# Designing an antibody Fv against a Levybacteria peptidase A2 domain-containing protein

Target sequence: MPKYPYFIPSDKIYKPWIKVSLGYRKTHKITPAVIVALVDSGADVCFCSKDIGIWLGIQFSKKSSTTFTAANRSSFKAVKETITLYTGERNYECPFYFSDTLPHETPIILGQLGFFDHFKITFDLQNKEIEII

Starting Fv: VH: EVKLVESGPELKKPGETVKISCKASGFTFTNYVMNWVKQAPGKGLKWMGWINVNNGDPTYADDFKGRFAFSLETSASTAYLQINNLKNEDTATYFCARQSLTNDDDIYWGQGTTLTVSS VL: DIVMTQAPATLSVTPGDRVSLSCRASQSLLNYLYWYQQKSHESPRLLLKYGKEPLSGIPSRFSGSGSGSDFTLTINSVEPEDVGMYYCQNAVSSPLTFGGGTKLEIK

Predicted complex (target, then binder):
């Protein structure tokens, strides 16, 4: 996996974002545009905006939710669904939790289970780089 | 340098079959979709669909389900568009366009293949 | 299917004019819209991604605005080499429909 530059989102703070696409085997759909994803070691799992799940054809009304506790101690619900994650030259089936609570600027969060357990990740803000092996 | 080189012009008659190639070079042939786009003479661009180069899984726009087939020859880094039972309305330029699943710097286009179908 | 409607169909302008090309979608695209330029007998060239982000090497006279379902491509000062067709494309969901195009020509 190559090194990726940190880049400046709308809040002008360098963040470890990578560009990904998502696929859904049940519908054969792939997100048409590349989407930025935050590499977040503080997240237990991978999260995705429900809007993207709808684009992929996930039927949320037929699925049970899981309750999570956010950092501010509020609870929110998310629906687990396995999708194809395309990163650099590597793709794999990855469990994601789909929720409406994500910020619009951060539609995908890559967390411990699903992302960090597949890669060795080096955060180097001094050089404005993230390395994913 | 990323390059997409399409096969040369085709002159065909109604009812025949054509197979247009799009040979890729300058990148690893993985983690892309290859779009196919039709442009009839004097008309706009029409998205035909794409093929996932990782697994060969095609997606077709509704107007292109049936006589049209996308395929890959991965060992040759080549995508194909086959059109069966050619009709006069198939006269057009056909473009391939590479779109990365992990990079949004650019979308690279082939030079286009002109197909003429006439009796 | 998302219908993409471009207006006007043709713009006849003098070099130096400021022009605006409209693209409307039948559903929200958020910001997932591409703008293309196609010069005569050439392949399309991606000008702007996400409605407003220029690709490397695109002249600064090209800019984009809008979001949701209404997008505008602006050319601040048209140059003779800008003659050609301009297309918008839905980049949010399949099918990735194009608009009908706007023809830019010099008088």
């Amino acid at each position: 996996m190559p090194k990726y530059p940190y880049f400046i989102p709308s809040d002008k703070i360098y963040k470890p974002w990578i560009k990904v696409s998502l696929g859904y085997r049940k519908t054969h759909k792939i997100t048409p545009a590349v989407i930025v994803a935050l590499v977040d070691s503080g997240a237990d799992v991978c999260f995705c905006s429900k809007d993207i799940g709808i684009w992929l054809g996930i039927q949320f009304s037929k699925k049970s939710s899981t309750t999570f506790t956010a950092a501010n101690r509020s609870s929110f619900k998310a629906v687990k669904e396995t999708i194809t994650l395309y990163t650099g030259e590597r793709n794999y089936e990855c469990p994601f939790y789909f929720s409406d609570t994500l910020p619009h600027e951060t539609p995908i969060i890559l967390g411990q289970l699903g992302f960090f357990d597949h890669f060795k990740i080096t955060f180097d803000l001094q050089n404005k780089e993230i390395e994913i092996i | 340098e990323v390059k997409l080189v399409e096969s040369g012009p085709e002159l065909k008659k109604p009812g025949e079959t054509v197979k247009i190639s799009c040979k890729a070079s300058g990148f690893t042939f993985t983690n892309y979709v290859m779009n196919w786009v039709k442009q009839a003479p004097g008309k706009g661009l029409k998205w035909m669909g794409w093929i996932n180069v990782n697994n060969g899984d095609p997606t077709y726009a509704d107007d292109f389900k049936g006589r049209f087939a996308f395929s890959l020859e991965t060992s040759a880094s080549t995508a194909y568009l086959q059109i069966n039972n050619l009709k006069n309305e198939d006269t057009a330029t056909y473009f391939c366009a590479r779109q990365s699943l992990t990079n949004d710097d650019d979308i690279y286009w082939g030079q286009g293949t002109t197909l003429t179908v006439s009796s | 299917d998302i219908v993409m409607t471009q207006a006007p169909a043709t713009l006849s302008v003098t070099p130096g004019d400021r022009v605006s090309l409209s693209c409307r979608a039948s559903q929200s695209l958020l910001n997932y819209l591409y703008w293309y330029q196609q010069k005569s007998h050439e392949s399309p060239r991606l000008l702007l991604k996400y409605g407003k982000e220029p690709l490397s090497g695109i002249p600064s006279r090209f800019s984009g605005s809008g979001s949701g379902s209404d997008f505008t491509l602006t050319i601040n000062s048209v140059e003779p080499e800008d003659v050609g067709m301009y297309y918008c494309q839905n980049a949010v969901s399949s099918p990735l429909t194009f608009g009908g195009g706007t023809k830019l020509e010099i008088k």

The target was a peptidase A2 domain-containing protein from Candidatus Levybacteria, possibly just one domain of it. All structures and binding outcomes described here were computed, and none was measured. Residues are numbered sequentially along each chain, without an antibody numbering scheme.

## The site

The site combined strands, loops and a helix bearing target Trp55. At its center, heavy-chain Trp50 lay against target Ile30 and Pro32, while heavy-chain Gln99 and light-chain Tyr50 hydrogen-bonded to the target backbone at Pro32 and Val34, respectively. CDR-H3 reached target Lys19, Ser21 and the stretch from Tyr86 to Gly88. The other heavy-chain loops made polar contacts around target His28, Tyr86 and Asn91, and light-chain Leu30, Tyr32 and Val92 rested on target Trp55.

Each candidate was built from and compared with the template, meaning the best design up to that point.

## The heavy-chain loops and their light-chain neighbors

The first candidate combined heavy-chain N54D and D104P, and it ranked far lower than the starting design. No reliable pose emerged. In the template, heavy-chain Asn54 only grazed target Tyr86 and Asn91, whereas heavy-chain Asp104 formed a salt bridge with target Lys19 and lay against Val34. Proline cannot supply that charge and also restricts the backbone, although this pair alone could not show which replacement was responsible.

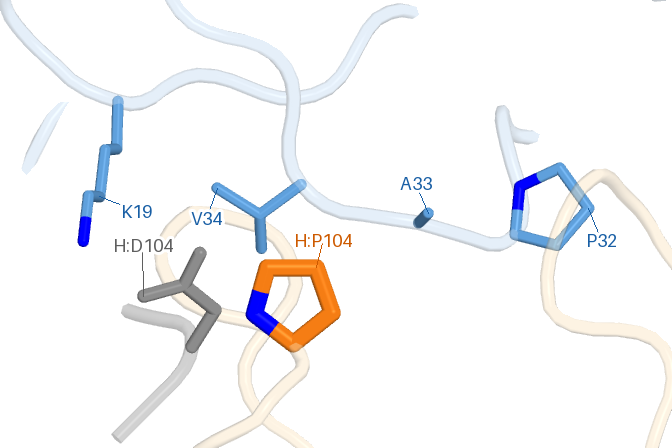
Heavy-chain D104P laid onto the template's pose near target Lys19 and Val34, with the old side chain in gray, the new one in orange and target residues in blue. Only one of the repeated predictions is pictured each time, with dashes for its possible hydrogen bonds; a bond that most other predictions lack is treated as absent in the text.

Heavy-chain T30L with N52F was predicted to impair binding severely. Heavy-chain Thr30 had no steady contact, but Asn52 had touched target Ile30 and hydrogen-bonded to Tyr86. Phenylalanine would give up that bond and need more room. This was a plausible cause, though the candidate had no dependable pose and neither change was tested separately.

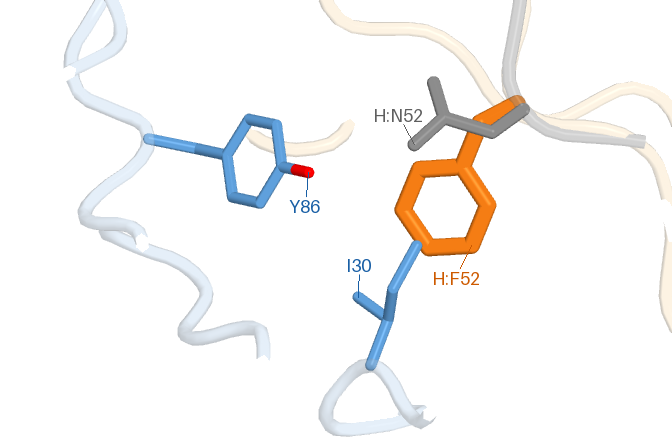
Heavy-chain N52F laid onto the template's pose beside target Ile30 and Tyr86.

Light-chain V92F, made alone, scored below the template. The valine had sat against target Trp55, while the phenylalanine only brushed Trp55 and Pro32. Light-chain Leu30 and Tyr32 also lost their packing on the tryptophan. The larger ring apparently fitted poorly and unsettled its neighbors, so extra hydrophobic bulk produced less contact.

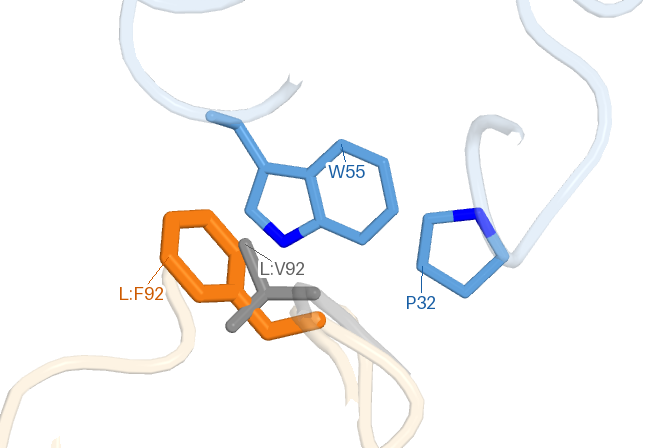
Light-chain V92F with target Pro32 and Trp55.

A candidate carrying heavy-chain N52K and light-chain Y50W was predicted to bind much worse. It could not be placed on the target with confidence. Both replacements altered hydrogen-bonding residues: heavy-chain Asn52 had bonded to target Tyr86, and light-chain Tyr50 to the backbone of target Val34. A long, charged lysine and a tryptophan without the tyrosine hydroxyl might each have missed the original geometry.

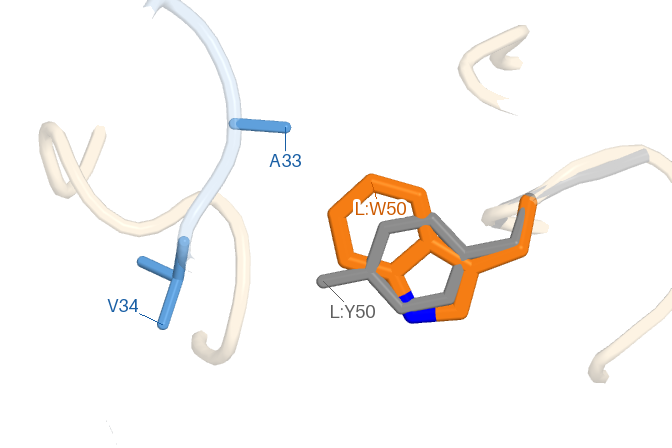
Light-chain Y50W laid onto the template's pose near target Ala33 and Val34.

## Around target Asn91 and Ser21

Pairing heavy-chain N31H with light-chain V92I was predicted to be strongly deleterious. Heavy-chain Asn31 had hydrogen-bonded to both target Asn91 and the backbone of Gly88, an arrangement that a histidine ring might not reproduce. Isoleucine also added bulk where light-chain Val92 met target Trp55. Without a trustworthy pose, the two effects could not be separated.

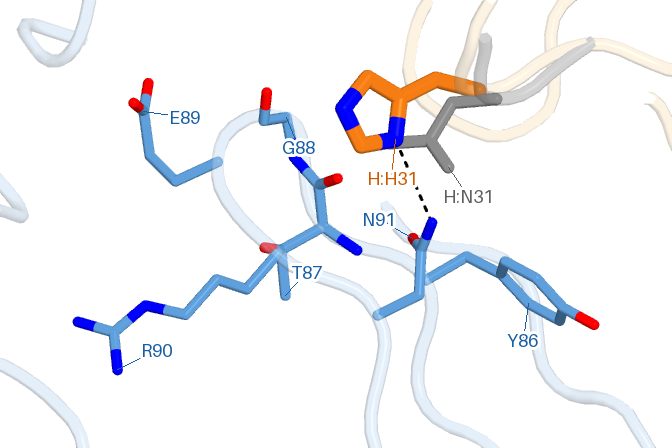
Heavy-chain N31H and the target stretch from Tyr86 to Asn91.

Heavy-chain N31E with light-chain A91T ranked lower than the template. The glutamate touched and hydrogen-bonded to target Asn91, but the bond to the Gly88 backbone was gone. The light-chain threonine, like the alanine before it, scarcely reached target Pro32 and Ala33. The visible loss was therefore on the heavy chain, suggesting value in an amide that can donate a hydrogen bond, which a carboxylate cannot. A cost from the threonine remained possible.

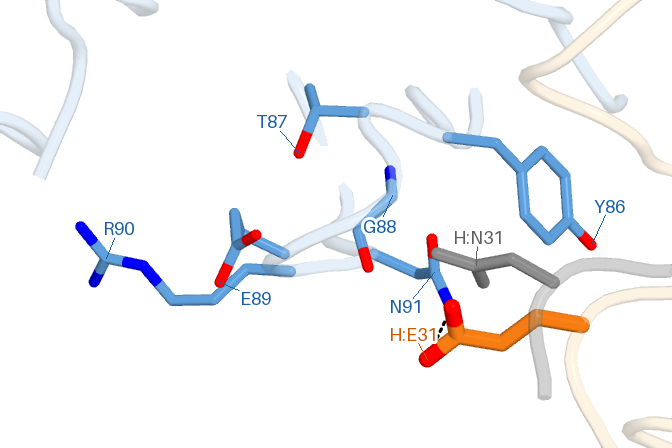
Heavy-chain N31E with target Gly88, Asn91 and their neighbors.

The combination of heavy-chain L101G and light-chain S93A scored far below the template. Its pose was uncertain. Heavy-chain Leu101 had packed against target Ser21 and Tyr86 while its backbone hydrogen-bonded to Ser21, whereas light-chain Ser93 had merely skimmed target Pro32. Glycine removes the packing side chain and loosens the backbone, making it the likelier cause.

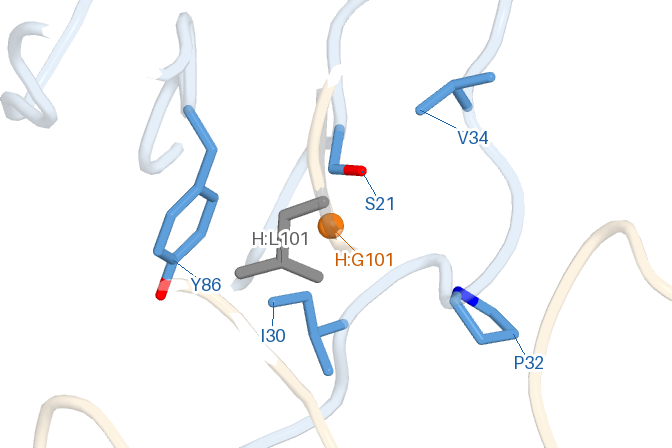
Heavy-chain L101G among target Ser21, Ile30, Pro32, Val34 and Tyr86.

Heavy-chain N54E by itself was predicted to impair binding. The glutamate gained a hydrogen bond to target Asn91, and new bonds appeared from the backbones of light-chain Ala91 and Ser94 to target Ala33 and Lys29, respectively. However, heavy-chain Asn52 lost its contact with target Ile30. The longer side chain may have shifted the fit, but the contacts did not clearly explain the outcome.

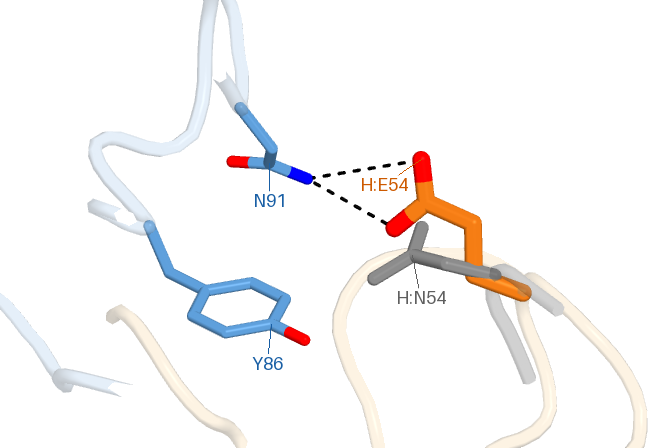
Heavy-chain N54E beside target Tyr86 and Asn91.

Heavy-chain N54D by itself was predicted to improve binding, and it became the template. Aspartate turned the glancing contact into a hydrogen bond with target Asn91, although light-chain Leu30 lost its packing on target Trp55. Since glutamate had also bonded to Asn91, charge and bonding alone could not explain the gain. Aspartate probably made the bond more easily because it kept the length of asparagine. This result also pointed to heavy-chain D104P as the damaging half of the first candidate.

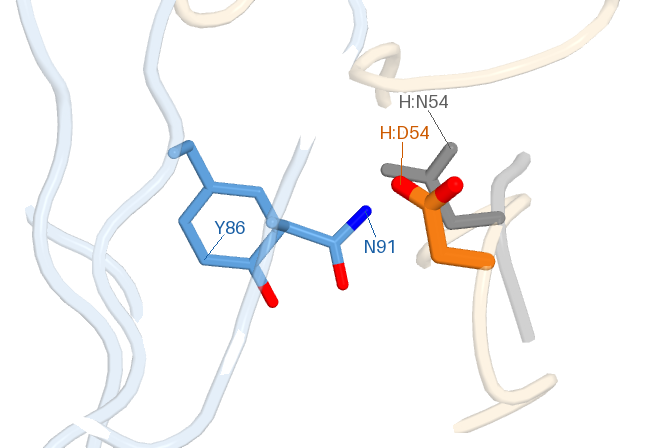
Heavy-chain N54D beside target Tyr86 and Asn91.

## The Trp55 helix and the central loop

Adding heavy-chain F29Y and light-chain S93Q gave a candidate that ranked higher, and both replacements were carried forward. Neither residue at heavy-chain position 29 touched the target steadily. Light-chain Ser93 had rested on target Trp55 in this template, while the glutamine only grazed Trp55 and Pro32. Elsewhere, heavy-chain Leu101 gained packing on target Ile30. An indirect adjustment was possible, but the contacts gave no clear reason to credit either replacement.

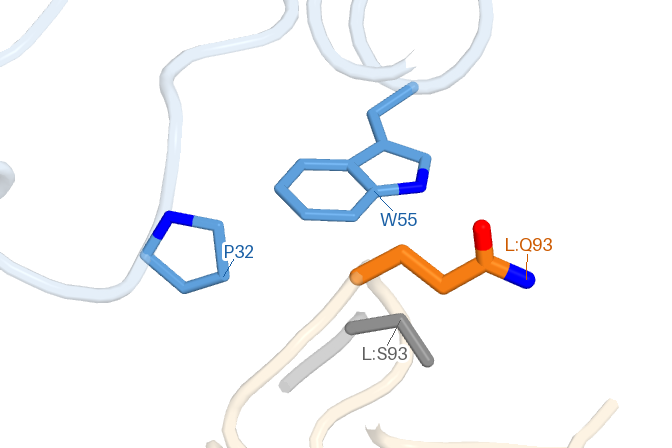
Light-chain S93Q with target Pro32 and Trp55.

Heavy-chain V33F together with Q99L was predicted to bind far worse. No convincing pose was found. Heavy-chain Val33 had been in slight contact with target Ile30, and Gln99 had hydrogen-bonded to the backbone of target Pro32. Phenylalanine may have crowded the center, while leucine offered no polar group for that backbone bond.

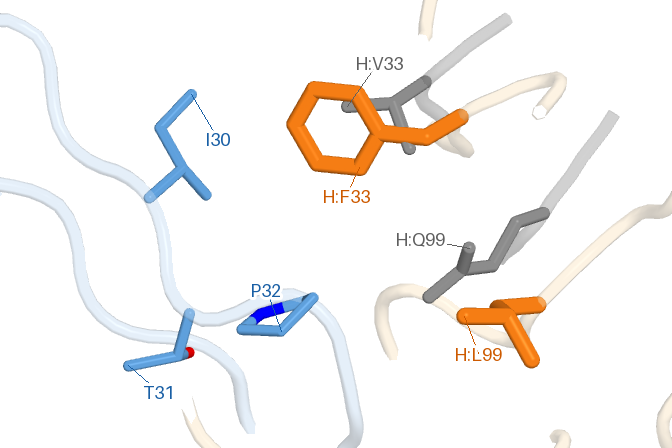
Heavy-chain V33F and Q99L near target Ile30, Thr31 and Pro32.

With heavy-chain Y32S and light-chain L30R, the next candidate scored above the template and replaced it. Heavy-chain position 32 had no steady contact before or after. Light-chain Leu30, which in this template lay against target Trp55 again, gave way to an arginine that kept that packing and reached further. It formed a salt bridge with target Asp51, hydrogen-bonded to Ser49 and the His104 backbone, and packed against His104. Light-chain Tyr32 also gained contact with target Ile35. Arginine suited this patch because its long stem could cover the tryptophan while its charged tip met polar partners. It was the likely source of the gain, though it was never tested alone.

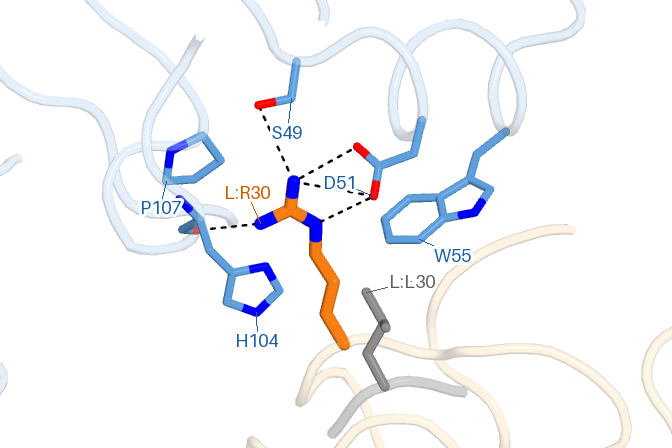
Light-chain L30R with target Ser49, Asp51, Trp55, His104 and Pro107.

Heavy-chain L101F plus light-chain L29P ranked much lower. The phenylalanine preserved the leucine's contacts with target Ser21, Ile30 and Tyr86, including the backbone hydrogen bonds. The proline lost the faint contact that light-chain Leu29 had made with target Trp55. Next door, light-chain Arg30 let go of target His104, and the backbone bond between light-chain Ala91 and target Ala33 disappeared. Losses on the light chain suggested that proline had distorted CDR-L1, without clearing the phenylalanine.

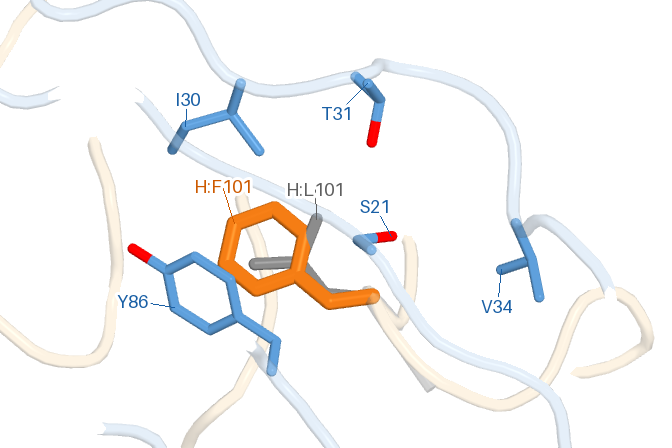
Heavy-chain L101F among target Ser21, Ile30, Thr31, Val34 and Tyr86.

Heavy-chain Q99R was predicted to be neutral, and the template was left unchanged. Arginine made the same hydrogen bond to the backbone of target Pro32 as glutamine had. The position seemed to accept either donor, with no evident benefit from the added charge.

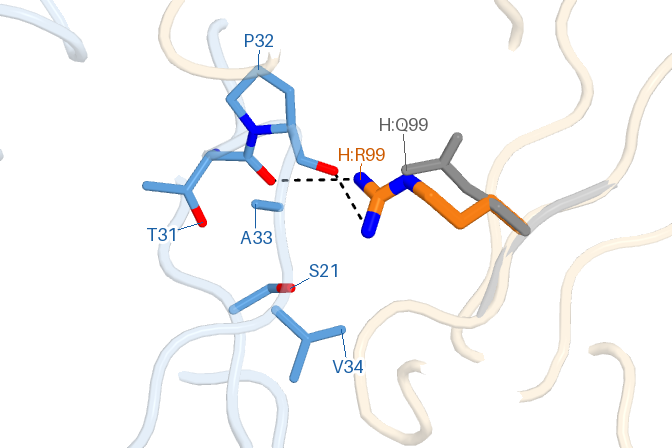
Heavy-chain Q99R with target Ser21 and the loop from Thr31 to Val34.

## The assembled interface

The best design carried heavy-chain F29Y, Y32S and N54D with light-chain L30R and S93Q. It ranked far higher than the start, and its interface was modelled with confidence. In that model, light-chain Gln93 packed against target Trp55.

Final Fv: VH: EVKLVESGPELKKPGETVKISCKASGFTYTNSVMNWVKQAPGKGLKWMGWINVDNGDPTYADDFKGRFAFSLETSASTAYLQINNLKNEDTATYFCARQSLTNDDDIYWGQGTTLTVSS VL: DIVMTQAPATLSVTPGDRVSLSCRASQSLRNYLYWYQQKSHESPRLLLKYGKEPLSGIPSRFSGSGSGSDFTLTINSVEPEDVGMYYCQNAVQSPLTFGGGTKLEIK

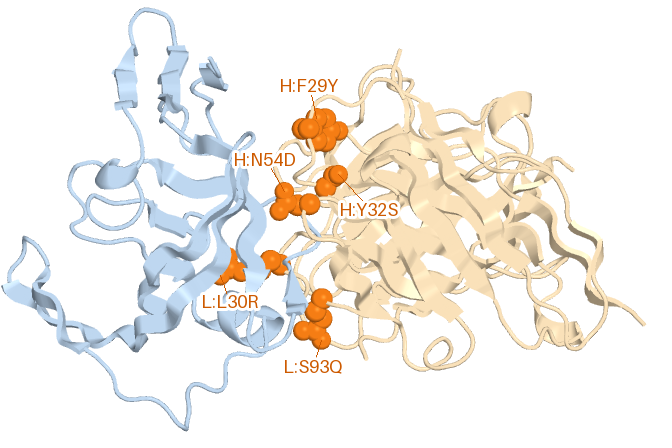
The whole final complex, with the target in pale blue, the binder in pale orange and side chains that differ from the start as orange spheres.

## What the target wants

The predictions favored short polar side chains facing target Tyr86, Gly88 and Asn91: asparagine at heavy-chain positions 31 and 52, and aspartate at 54. They favored keeping heavy-chain Leu101 against target Ser21, Ile30 and Tyr86, heavy-chain Asp104 opposite target Lys19, and a hydrogen-bond donor at heavy-chain 99. Light-chain Tyr50 retained its bond to the target Val34 backbone. Heavy-chain Trp50 and Asp57 and light-chain Leu96 also carried contacts but were never varied.

Around target Trp55, the preferred arrangement was a compact valine at light-chain 92, tyrosine at 32, and arginine at 30 reaching target Asp51. The predictions argued most directly against glutamate at heavy-chain 54 and phenylalanine at light-chain 92. Paired replacements also cautioned against proline in the contact loops, glycine at heavy-chain 101, and bulky or nonpolar substitutes for hydrogen-bonding residues. Light-chain Lys49 remained close to target Lys19, a like-charge pairing whose removal was not tested.